# Shaping an antibody Fv against a winged helix-turn-helix protein

The starting design is an antibody Fv that sits mainly on two loop regions of its target, a winged helix-turn-helix domain-containing protein from Marinilabiliales. The structures and binding changes described here all come from computation, with nothing measured in the lab.

Target sequence: MMEKITQSEQIKKHLESGGTITALSALQIFGCMRLAARISELRKKDHLPIASRTVTNGDKRFSEYYLQHNLKTV

Starting design: VH: EVQLQQSGAELVKPGASVKLSCTASGFSLTSYSIHWVKQRPEKGLEWIGRINPKNGNTKYDPKFQDKATITADTSSNTAYLQLSSLTSEDTAVYYCAGARYNIFVYWGQGTTLTVSS VL: DIQMTQSPASLSASVGETVTITCRASGNIYSRVAWYQQKQGKSPQLLVYNADFLEDGVPSRFSGSGSGTQYSLKINSLQPEDFGSYYCQHTLNEPLTFGGGTKLEIK

This is the structural model for those sequences.
């Protein structure tokens, strides 16, 4: 019997462990094609305190998501 | 419909104990931390403490640590607040609330406790 | 432990006005703030969480803002149903604390 964990739940667990995530790493790690949609779901349905920052590499700018400082378990 | 239903008003004498209840319907109690909040007339809101119903772990504001005991019974989907050695200072409305990440998403309707001789 | 200082304690305003309520935290709370409305005789209800996210069903005339230690709740174009008490609460760590509240009254 296989446990089924959604992309949103996988991303939630990753963020809760202190990880950060970008659209590229979401695709590479979780096969997630629409990170912004998953982040919106987590913010609205789970009240998850996800912050974002703009990161740059050369001329490219992209969002990196992480949980706010000092989270406690629910 | 998601709801936290609290037990009815209580009138008790000083020195007694009381146990207030908070029952979830429309969702499992284990999906949230259950917090208790005190409000006296024309006073603000005071956090008493909370329980994680999955594992029974509790935390209290130090002001209430010797006053309050929070428990949960997942089989009845109910959390409880027991208050001991009641005094007139315990006269208040008591709310239970379901929280995610310390955000109080659902609130019970409140239970009025009156401690009077 | 984080203390929340809320101002003003009371506020009189007319229907149609815009009001702002502020909270100051005693230390950085990293946008970990929620705002609640409590109408007379009712339980509190969540309005805003994580500083600027609006809870489902809350009218768009409510908005939250701020960062660091300073946070605000703004109510545009006040309606009769908006009068009541408002509380901020930090969500950062335990013990949780609330601001002292703001009673919003009709002028």
């Amino acid at each position: 019997m296989m446990e089924k964990i959604t992309q949103s739940e996988q991303i939630k667990k990753h963020l809760e462990s202190g990880g950060t995530i970008t659209a590229l790493s979401a695709l590479q790690i979780f096969g997630c094609m629409r990170l912004a949609a998953r982040i919106s779901e987590l913010r609205k349905k789970d009240h998850l305190p996800i912050a974002s920052r703009t990161v740059t590499n050369g001329d490219k700018r992209f969002s990196e998501y992480y949980l706010q400082h000092n989270l406690k378990t629910v | 419909e998601v709801q936290l239903q609290q037990s009815g008003a209580e009138l008790v004498k000083p020195g007694a104990s009381v146990k207030l209840s908070c029952t979830a319907s429309g969702f499992s109690l284990t999906s949230y931390s259950i917090h208790w909040v005190k409000q006296r007339p024309e006073k603000g809101l005071e956090w008493i403490g909370r329980i994680n119903p999955k594992n029974g772990n509790t935390k209290y504001d130090p002001k209430f640590q010797d006053k309050a005991t929070i428990t949960a019974d997942t089989s009845s989907n109910t959390a409880y607040l027991q208050l001991s050695s009641l005094t007139s200072e315990d006269t208040a409305v008591y709310y239970c609330a379901g929280a995610r990440y310390n955000i109080f998403v659902y609130w019970g309707q409140g239970t009025t406790l009156t401690v009077s001789s | 432990d984080i203390q929340m200082t809320q101002s003003p304690a009371s506020l009189s305003a007319s229907v149609g006005e815009t009001v702002t309520i502020t909270c100051r935290a005693s230390g950085n709370i990293y946008s970990r703030v929620a705002w609640y409305q409590q109408k007379q005789g009712k339980s509190p209800q969540l309005l805003v969480y994580n500083a600027d996210f609006l809870e489902d069903g809350v009218p768009s005339r409510f908005s939250g803002s701020g960062s660091g230690t300073q946070y605000s709740l703004k109510i545009n174009s006040l309606q009769p149903e908006d009068f009541g008490s408002y509380y901020c609460q930090h969500t950062l760590n335990e013990p949780l604390t609330f601001g002292g509240g703001t009673k919003l009254e009709i002028k």

Numbering is sequential along each chain. HC and LC mark the binder's heavy and light chains, and unmarked residues belong to the target.

Target His47 is surrounded by CDR-H3, CDR-L2 and the framework residue LC Tyr49. Nearby, HC Tyr101 and LC Arg32 rest against Pro49, while CDR-L1 and CDR-L3 reach the target's tail at Gln68 and His69.

## Around target His47 and Pro49

Round 1 puts glutamine in place of HC Val105 and asparagine in place of LC Tyr49. Both originals touch His47, and the tyrosine also hydrogen-bonds to the Arg43 backbone. The variant is predicted to bind worse. It has no reliable pose, perhaps because polar amides cover the histidine poorly.

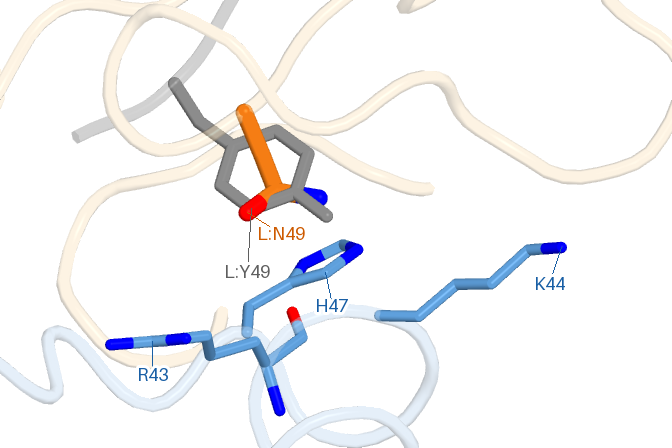
Asparagine in place of LC Tyr49 near target Arg43, Lys44 and His47, with the old side chain gray, the new one orange and target residues blue. Dashes in these pictures mark polar contacts in a single prediction; the discussion ignores those that don't recur across predictions.

Round 2 tries phenylalanine in place of HC Tyr32, which has no steady target contact, and methionine in place of LC Glu55, which hydrogen-bonds to His47. The predicted loss is large, and the pose becomes uncertain. Methionine cannot reproduce the carboxylate's hydrogen bond, a plausible cause.

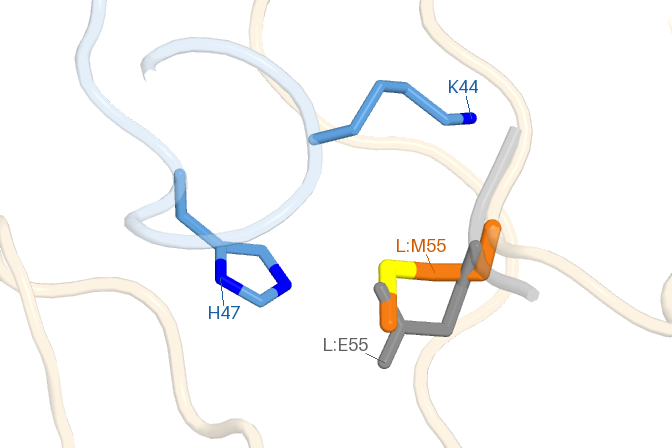
Methionine in place of LC Glu55, overlaid on the earlier pose near target Lys44 and His47.

Round 3 pairs methionine in place of LC Glu55, the His47 partner, with proline in place of HC Ser33, which grazes Val74. This comes out far behind in the prediction, again without a dependable pose. Suspicion falls on the shared methionine, though proline could also distort CDR-H1.

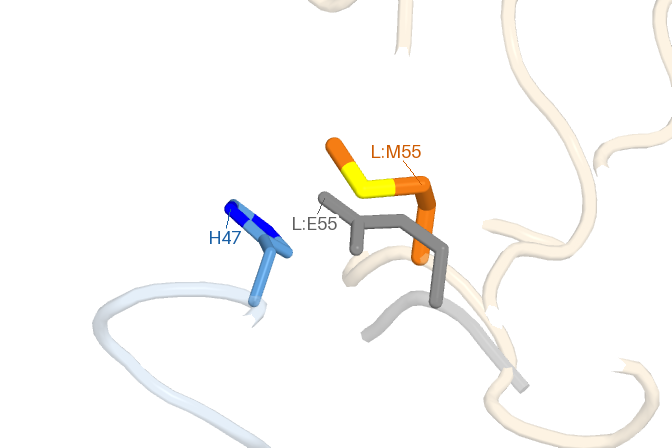
Methionine in place of LC Glu55, beside target His47.

Round 4 brings methionine in place of HC Asn52, which brushes Val74, and leucine in place of LC Asn50, which touches Pro49 and hydrogen-bonds to the His47 backbone. The predicted effect is negative. No clear pose emerges, and either site may prefer a small polar residue.

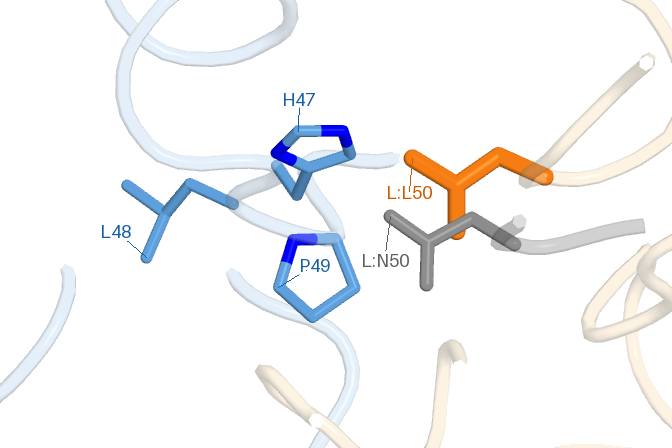
Leucine in place of LC Asn50, near target His47, Leu48 and Pro49.

In round 5, threonine goes in place of HC Tyr101 and aspartate in place of LC Glu55, the hydrogen-bond partner of His47. The tyrosine bonds to Glu16 and lies against His47, Leu48 and Pro49. The design is predicted to bind far more weakly, with no settled pose. Threonine is probably too short to span that patch, and aspartate also has less reach.

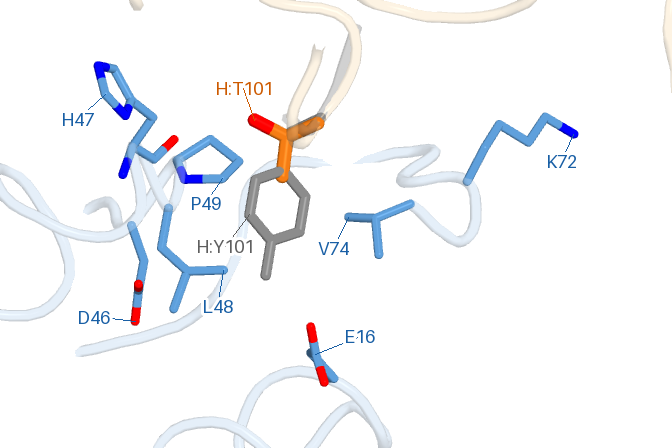
Threonine in place of HC Tyr101, overlaid on the earlier pose near target Glu16, His47, Leu48 and Pro49.

Round 6 has lysine in place of HC Ser33, at the edge of Val74, and glutamine in place of LC Tyr49, which contacts Arg43 and His47. A predicted loss follows. The pose is unresolved, but this second replacement of the tyrosine suggests its ring matters.

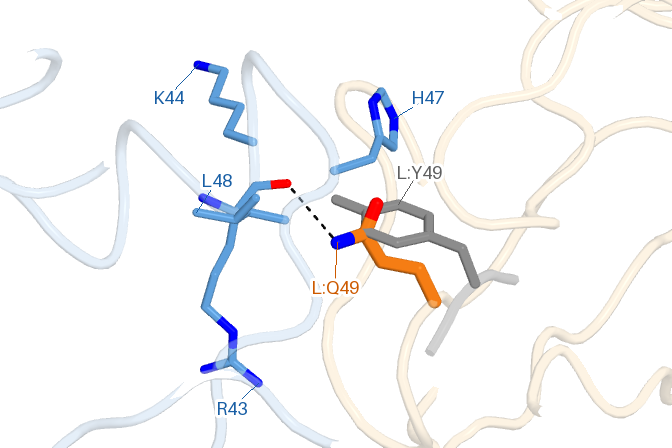
Glutamine in place of LC Tyr49, near target Arg43, Lys44, His47 and Leu48.

Round 7 edits two neighbours of Pro49, with arginine in place of HC Tyr101 and phenylalanine in place of LC Arg32. The variant is predicted to bind much worse and cannot be placed with confidence. Arginine could in principle pair with Glu16, but may be a poor substitute for a ring lying on Leu48 and Pro49.

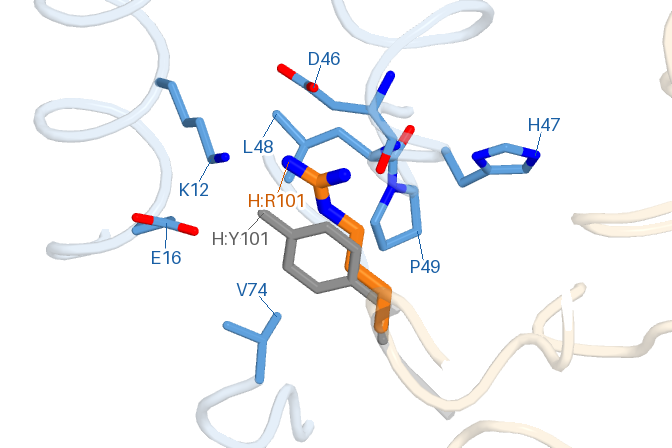
Arginine in place of HC Tyr101, overlaid on the earlier pose near target Glu16, Leu48 and Pro49.

Round 8 uses methionine in place of LC Arg32, against Pro49, and glycine in place of LC Tyr49, against Arg43 and His47. It comes out behind in the prediction, with an uncertain pose. Glycine offers no side chain to cover His47, which may contribute. The starting design remains the best design so far.

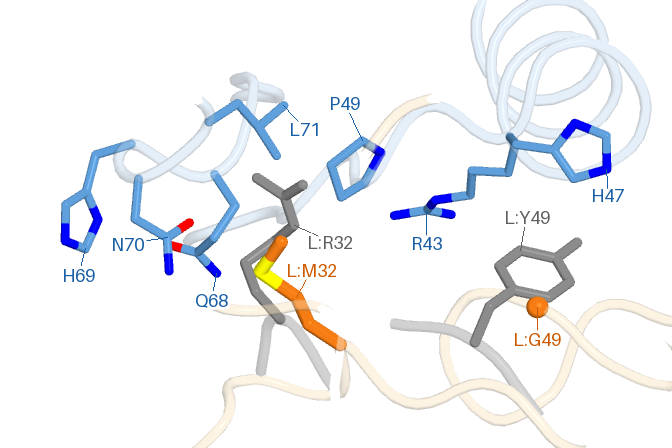
Methionine in place of LC Arg32 and glycine in place of LC Tyr49, near target Arg43, His47, Pro49 and His69.

## The rim and the target's tail

Round 9 sets glycine in place of HC Asn102, which lacks a steady contact, and leucine in place of LC Tyr30, which touches Gln68 and His69. The pair is predicted to bind better and is carried forward. Leucine keeps Gln68, glycine grazes Leu71, and HC Arg50 reaches Thr73. HC Tyr101 gains packing with Glu16 and Leu67 while leaving His47, and LC Asn50 loses its backbone hydrogen bond. The smaller residues may let the tail settle against the binder.

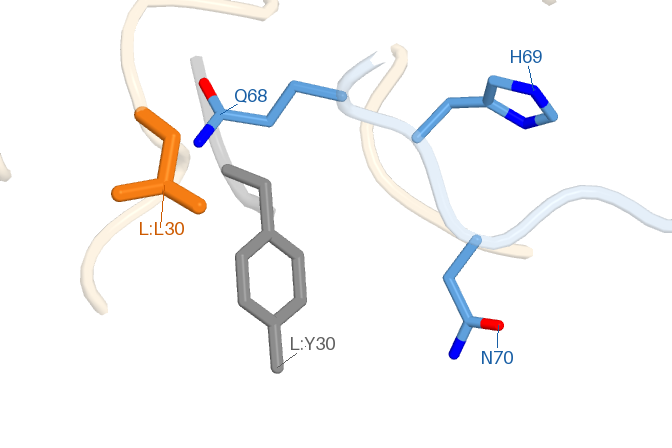
Leucine in place of LC Tyr30, near target Gln68, His69 and Asn70.

Round 10 tries isoleucine in place of LC Leu30, on Gln68, and valine in place of LC Phe53, now on Arg43 and Lys44. The predicted effect is strongly negative. Isoleucine holds Gln68, but valine only skims Lys44, and the recent packing gains of HC Arg50 and HC Tyr101 vanish. A broad ring probably suits the long side chains of this helix better.

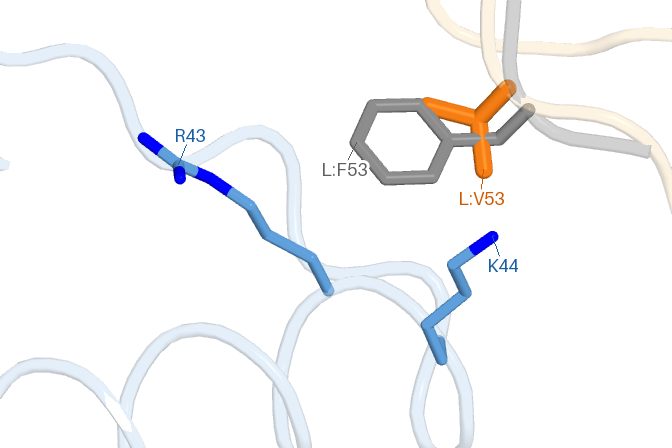
Valine in place of LC Phe53, beside target Arg43 and Lys44.

Round 11 places aspartate in place of LC Glu55, bonded to His47, and isoleucine in place of LC Leu92, whose backbone now bonds to that of Asn70. The design is predicted to bind more weakly. Both hydrogen bonds survive, though HC Arg100 stops packing against His47. These contacts leave the loss largely unexplained.

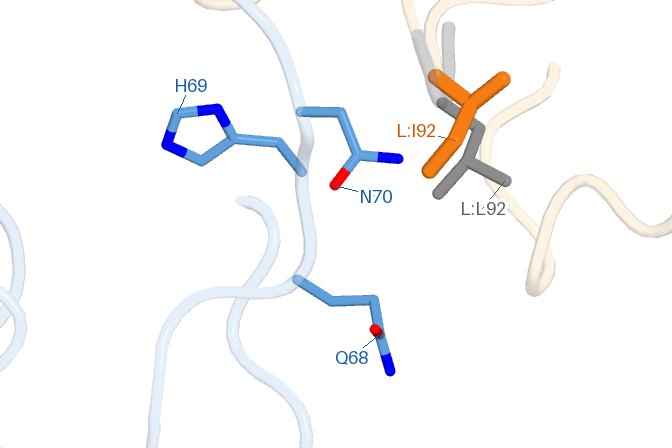
Isoleucine in place of LC Leu92, near target Gln68, His69 and Asn70.

Round 12 combines threonine in place of HC Ser31, which skims Val74, with glutamine in place of LC Glu94, now against Leu71. The result is a predicted loss. Neither new residue holds a steady contact. HC Tyr101 and LC Asn50 regain His47, but heavy-chain packing with Leu67, His69 and Thr73 disappears. The glutamate's charge may help retain the tail, which carries Lys72.

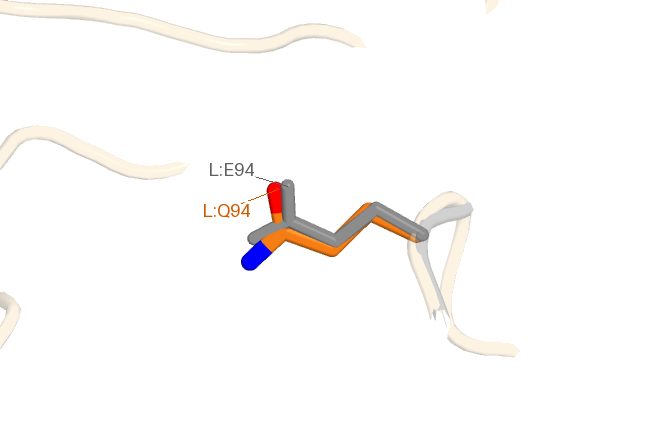
Glutamine in place of LC Glu94, with the old binder overlaid on the new pose and no target residue close enough to draw.

Round 13 introduces tyrosine in place of HC Arg50, on Thr73, and aspartate in place of LC Asn50, on Pro49. This comes out ahead in the prediction and becomes the best design so far. Tyrosine keeps Thr73, while aspartate lightly touches Leu48 and Pro49. HC Ile103 gains His47, LC Arg32 gains His69 and LC Leu30 adds a backbone hydrogen bond with Gln68, though LC Tyr49 loses one with Lys44. Both edits make the binder less positive, which may suit this basic target.

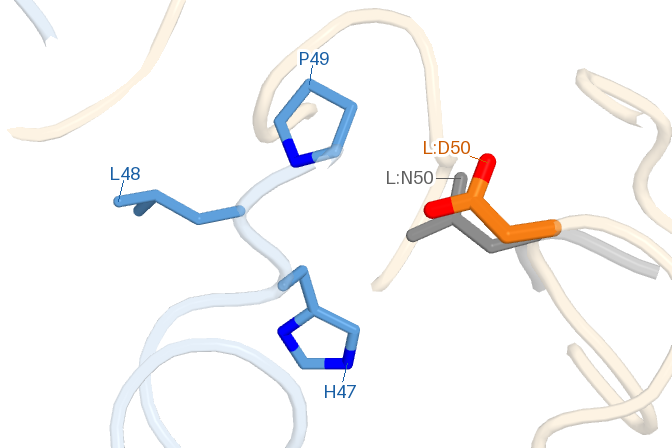
Aspartate in place of LC Asn50, near target His47, Leu48 and Pro49.

## CDR-H3 and its neighbouring loops

Round 14 tries serine in place of LC Arg32, which spans Pro49 and His69, and tryptophan in place of LC Glu55, bonded to His47. The predicted loss is large, with no trustworthy pose. Serine probably cannot bridge the two loops, and tryptophan may crowd the histidine.

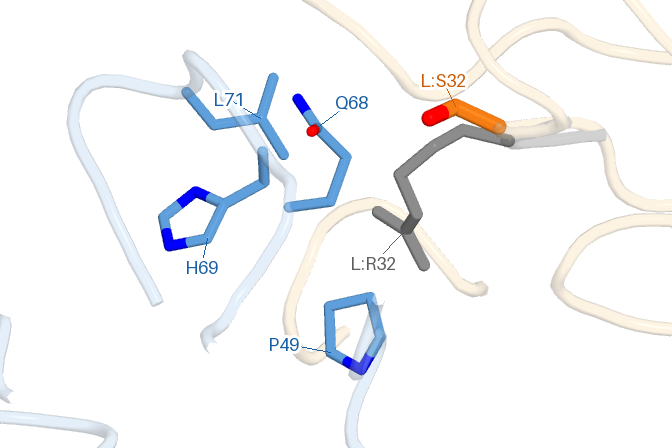
Serine in place of LC Arg32, near target Pro49, Gln68, His69 and Leu71.

Round 15 has alanine in place of HC Val105, against His47, and histidine in place of LC Leu30, against Gln68. Predicted binding is essentially unchanged, and neither edit is kept. Alanine only brushes His47, while histidine still meets Gln68. HC Arg100 loses contacts along Lys45 to His47 and nears the like-charged Lys12. New contacts, from HC Lys59 to Lys72 and from LC Arg32 to the Gln68 backbone, may compensate.

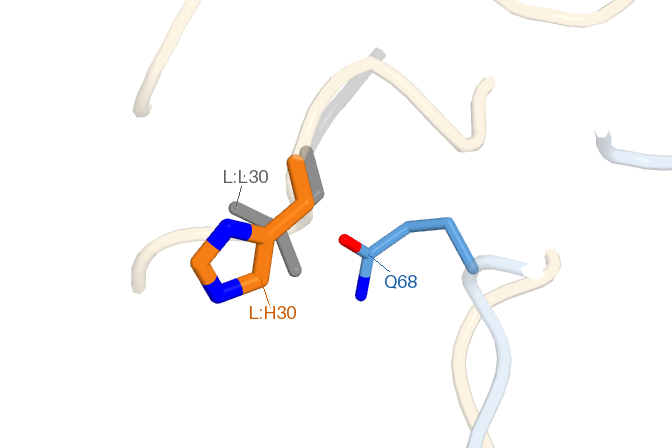
Histidine in place of LC Leu30, beside target Gln68.

Round 16 puts threonine in place of HC Arg100 and leucine in place of HC Val105. Both originals touch His47, and the arginine also meets Asp46 and hydrogen-bonds to His47 and the Lys45 backbone. The variant is predicted to bind more tightly, and both edits are kept. Each new side chain packs against His47. A snugger fit and less positive charge may outweigh the lost hydrogen bonds.

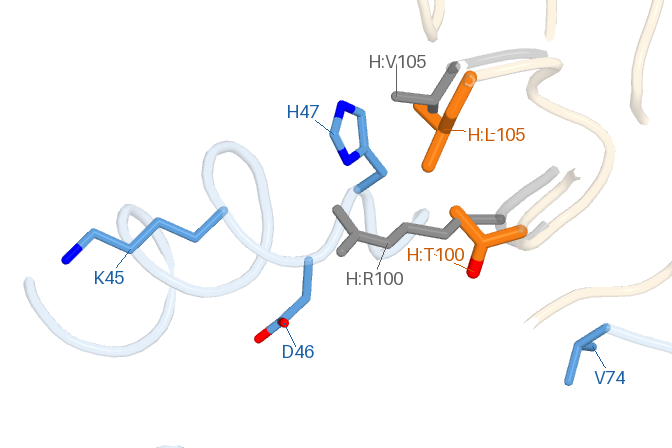
Threonine in place of HC Arg100 and leucine in place of HC Val105, near target Lys45, Asp46 and His47.

Round 17 brings valine in place of HC Leu105, on His47, and phenylalanine in place of LC Leu96, which grazes Leu71. It is predicted to bind far worse and lacks a reliable pose. Earlier designs tolerate valine, so the bulky phenylalanine is suspect, although valine may need the former HC Arg100 nearby.

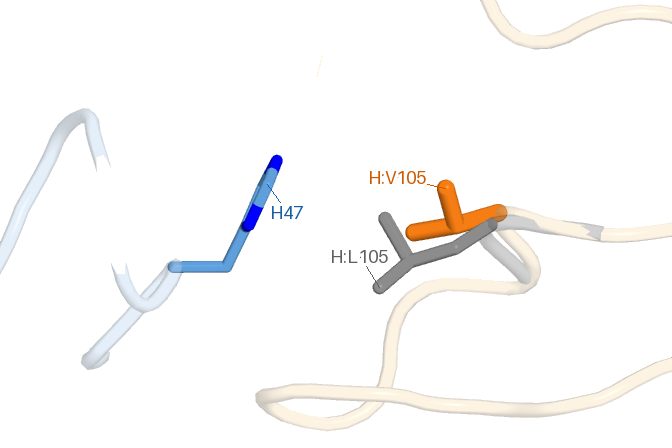
Valine in place of HC Leu105, overlaid on the earlier pose beside target His47.

Round 18 uses tyrosine in place of HC Ser33, which brushes Thr73 and Val74, and alanine in place of LC Arg32, between Pro49 and His69. The design falls far behind in the prediction, its pose uncertain. Tyrosine may obstruct the tail, while alanine is likely too small to link the loops.

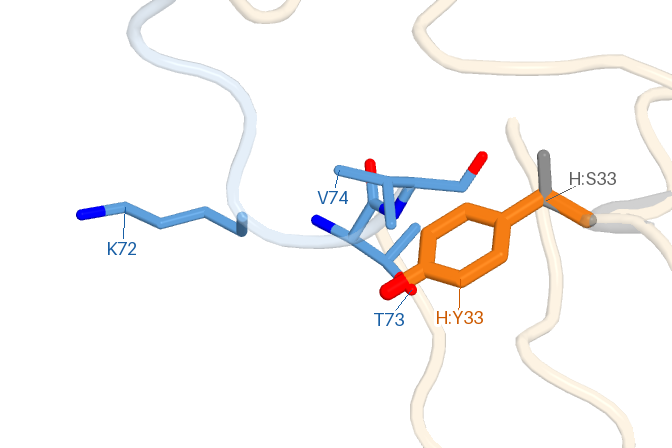
Tyrosine in place of HC Ser33, overlaid on the earlier pose near target Lys72, Thr73 and Val74.

## What this target wants

The best design overall comes from round 16 and is predicted to bind far better than the start, with a confidently modelled interface. It carries HC Tyr50, HC Thr100, HC Gly102, HC Leu105, LC Leu30 and LC Asp50.

Final design: VH: EVQLQQSGAELVKPGASVKLSCTASGFSLTSYSIHWVKQRPEKGLEWIGYINPKNGNTKYDPKFQDKATITADTSSNTAYLQLSSLTSEDTAVYYCAGATYGIFLYWGQGTTLTVSS VL: DIQMTQSPASLSASVGETVTITCRASGNILSRVAWYQQKQGKSPQLLVYDADFLEDGVPSRFSGSGSGTQYSLKINSLQPEDFGSYYCQHTLNEPLTFGGGTKLEIK

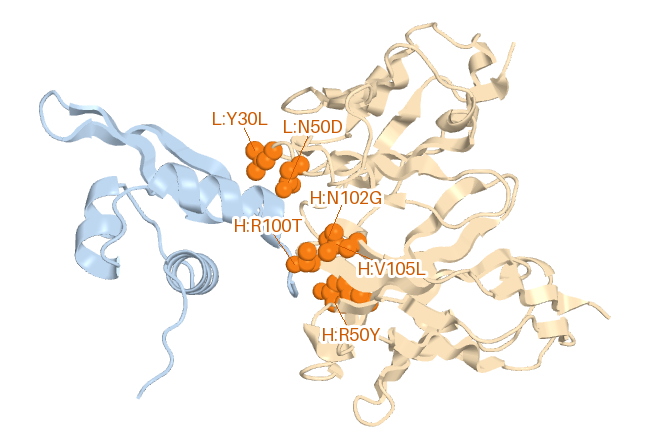
The final complex, with the target pale blue, the binder pale orange and side chains that differ from the start as orange spheres.

Because edits come in pairs, individual preferences remain inferences. The predictions favor enclosing His47 with uncharged side chains at HC 100, 103 and 105, a tyrosine at LC 49 and a hydrogen-bonding glutamate at LC 55. They also favor rings at HC 101, spanning Glu16, Leu48, Pro49 and the tail, and at LC 53, against Arg43. A long arginine at LC 32 links Pro49 to His69.

Along the tail, the favored design sets LC Leu30 on Gln68, the LC Leu92 backbone on Asn70, LC Glu94 on Leu71 and Lys72, and HC Tyr50 and HC Asn52 in hydrogen bonds with Thr73. The predictions argue against giving up the three rings at HC 101, LC 49 and LC 53, replacing LC Arg32, LC Glu55 or LC Glu94, or adding bulk beside the tail at HC 33 or LC 96.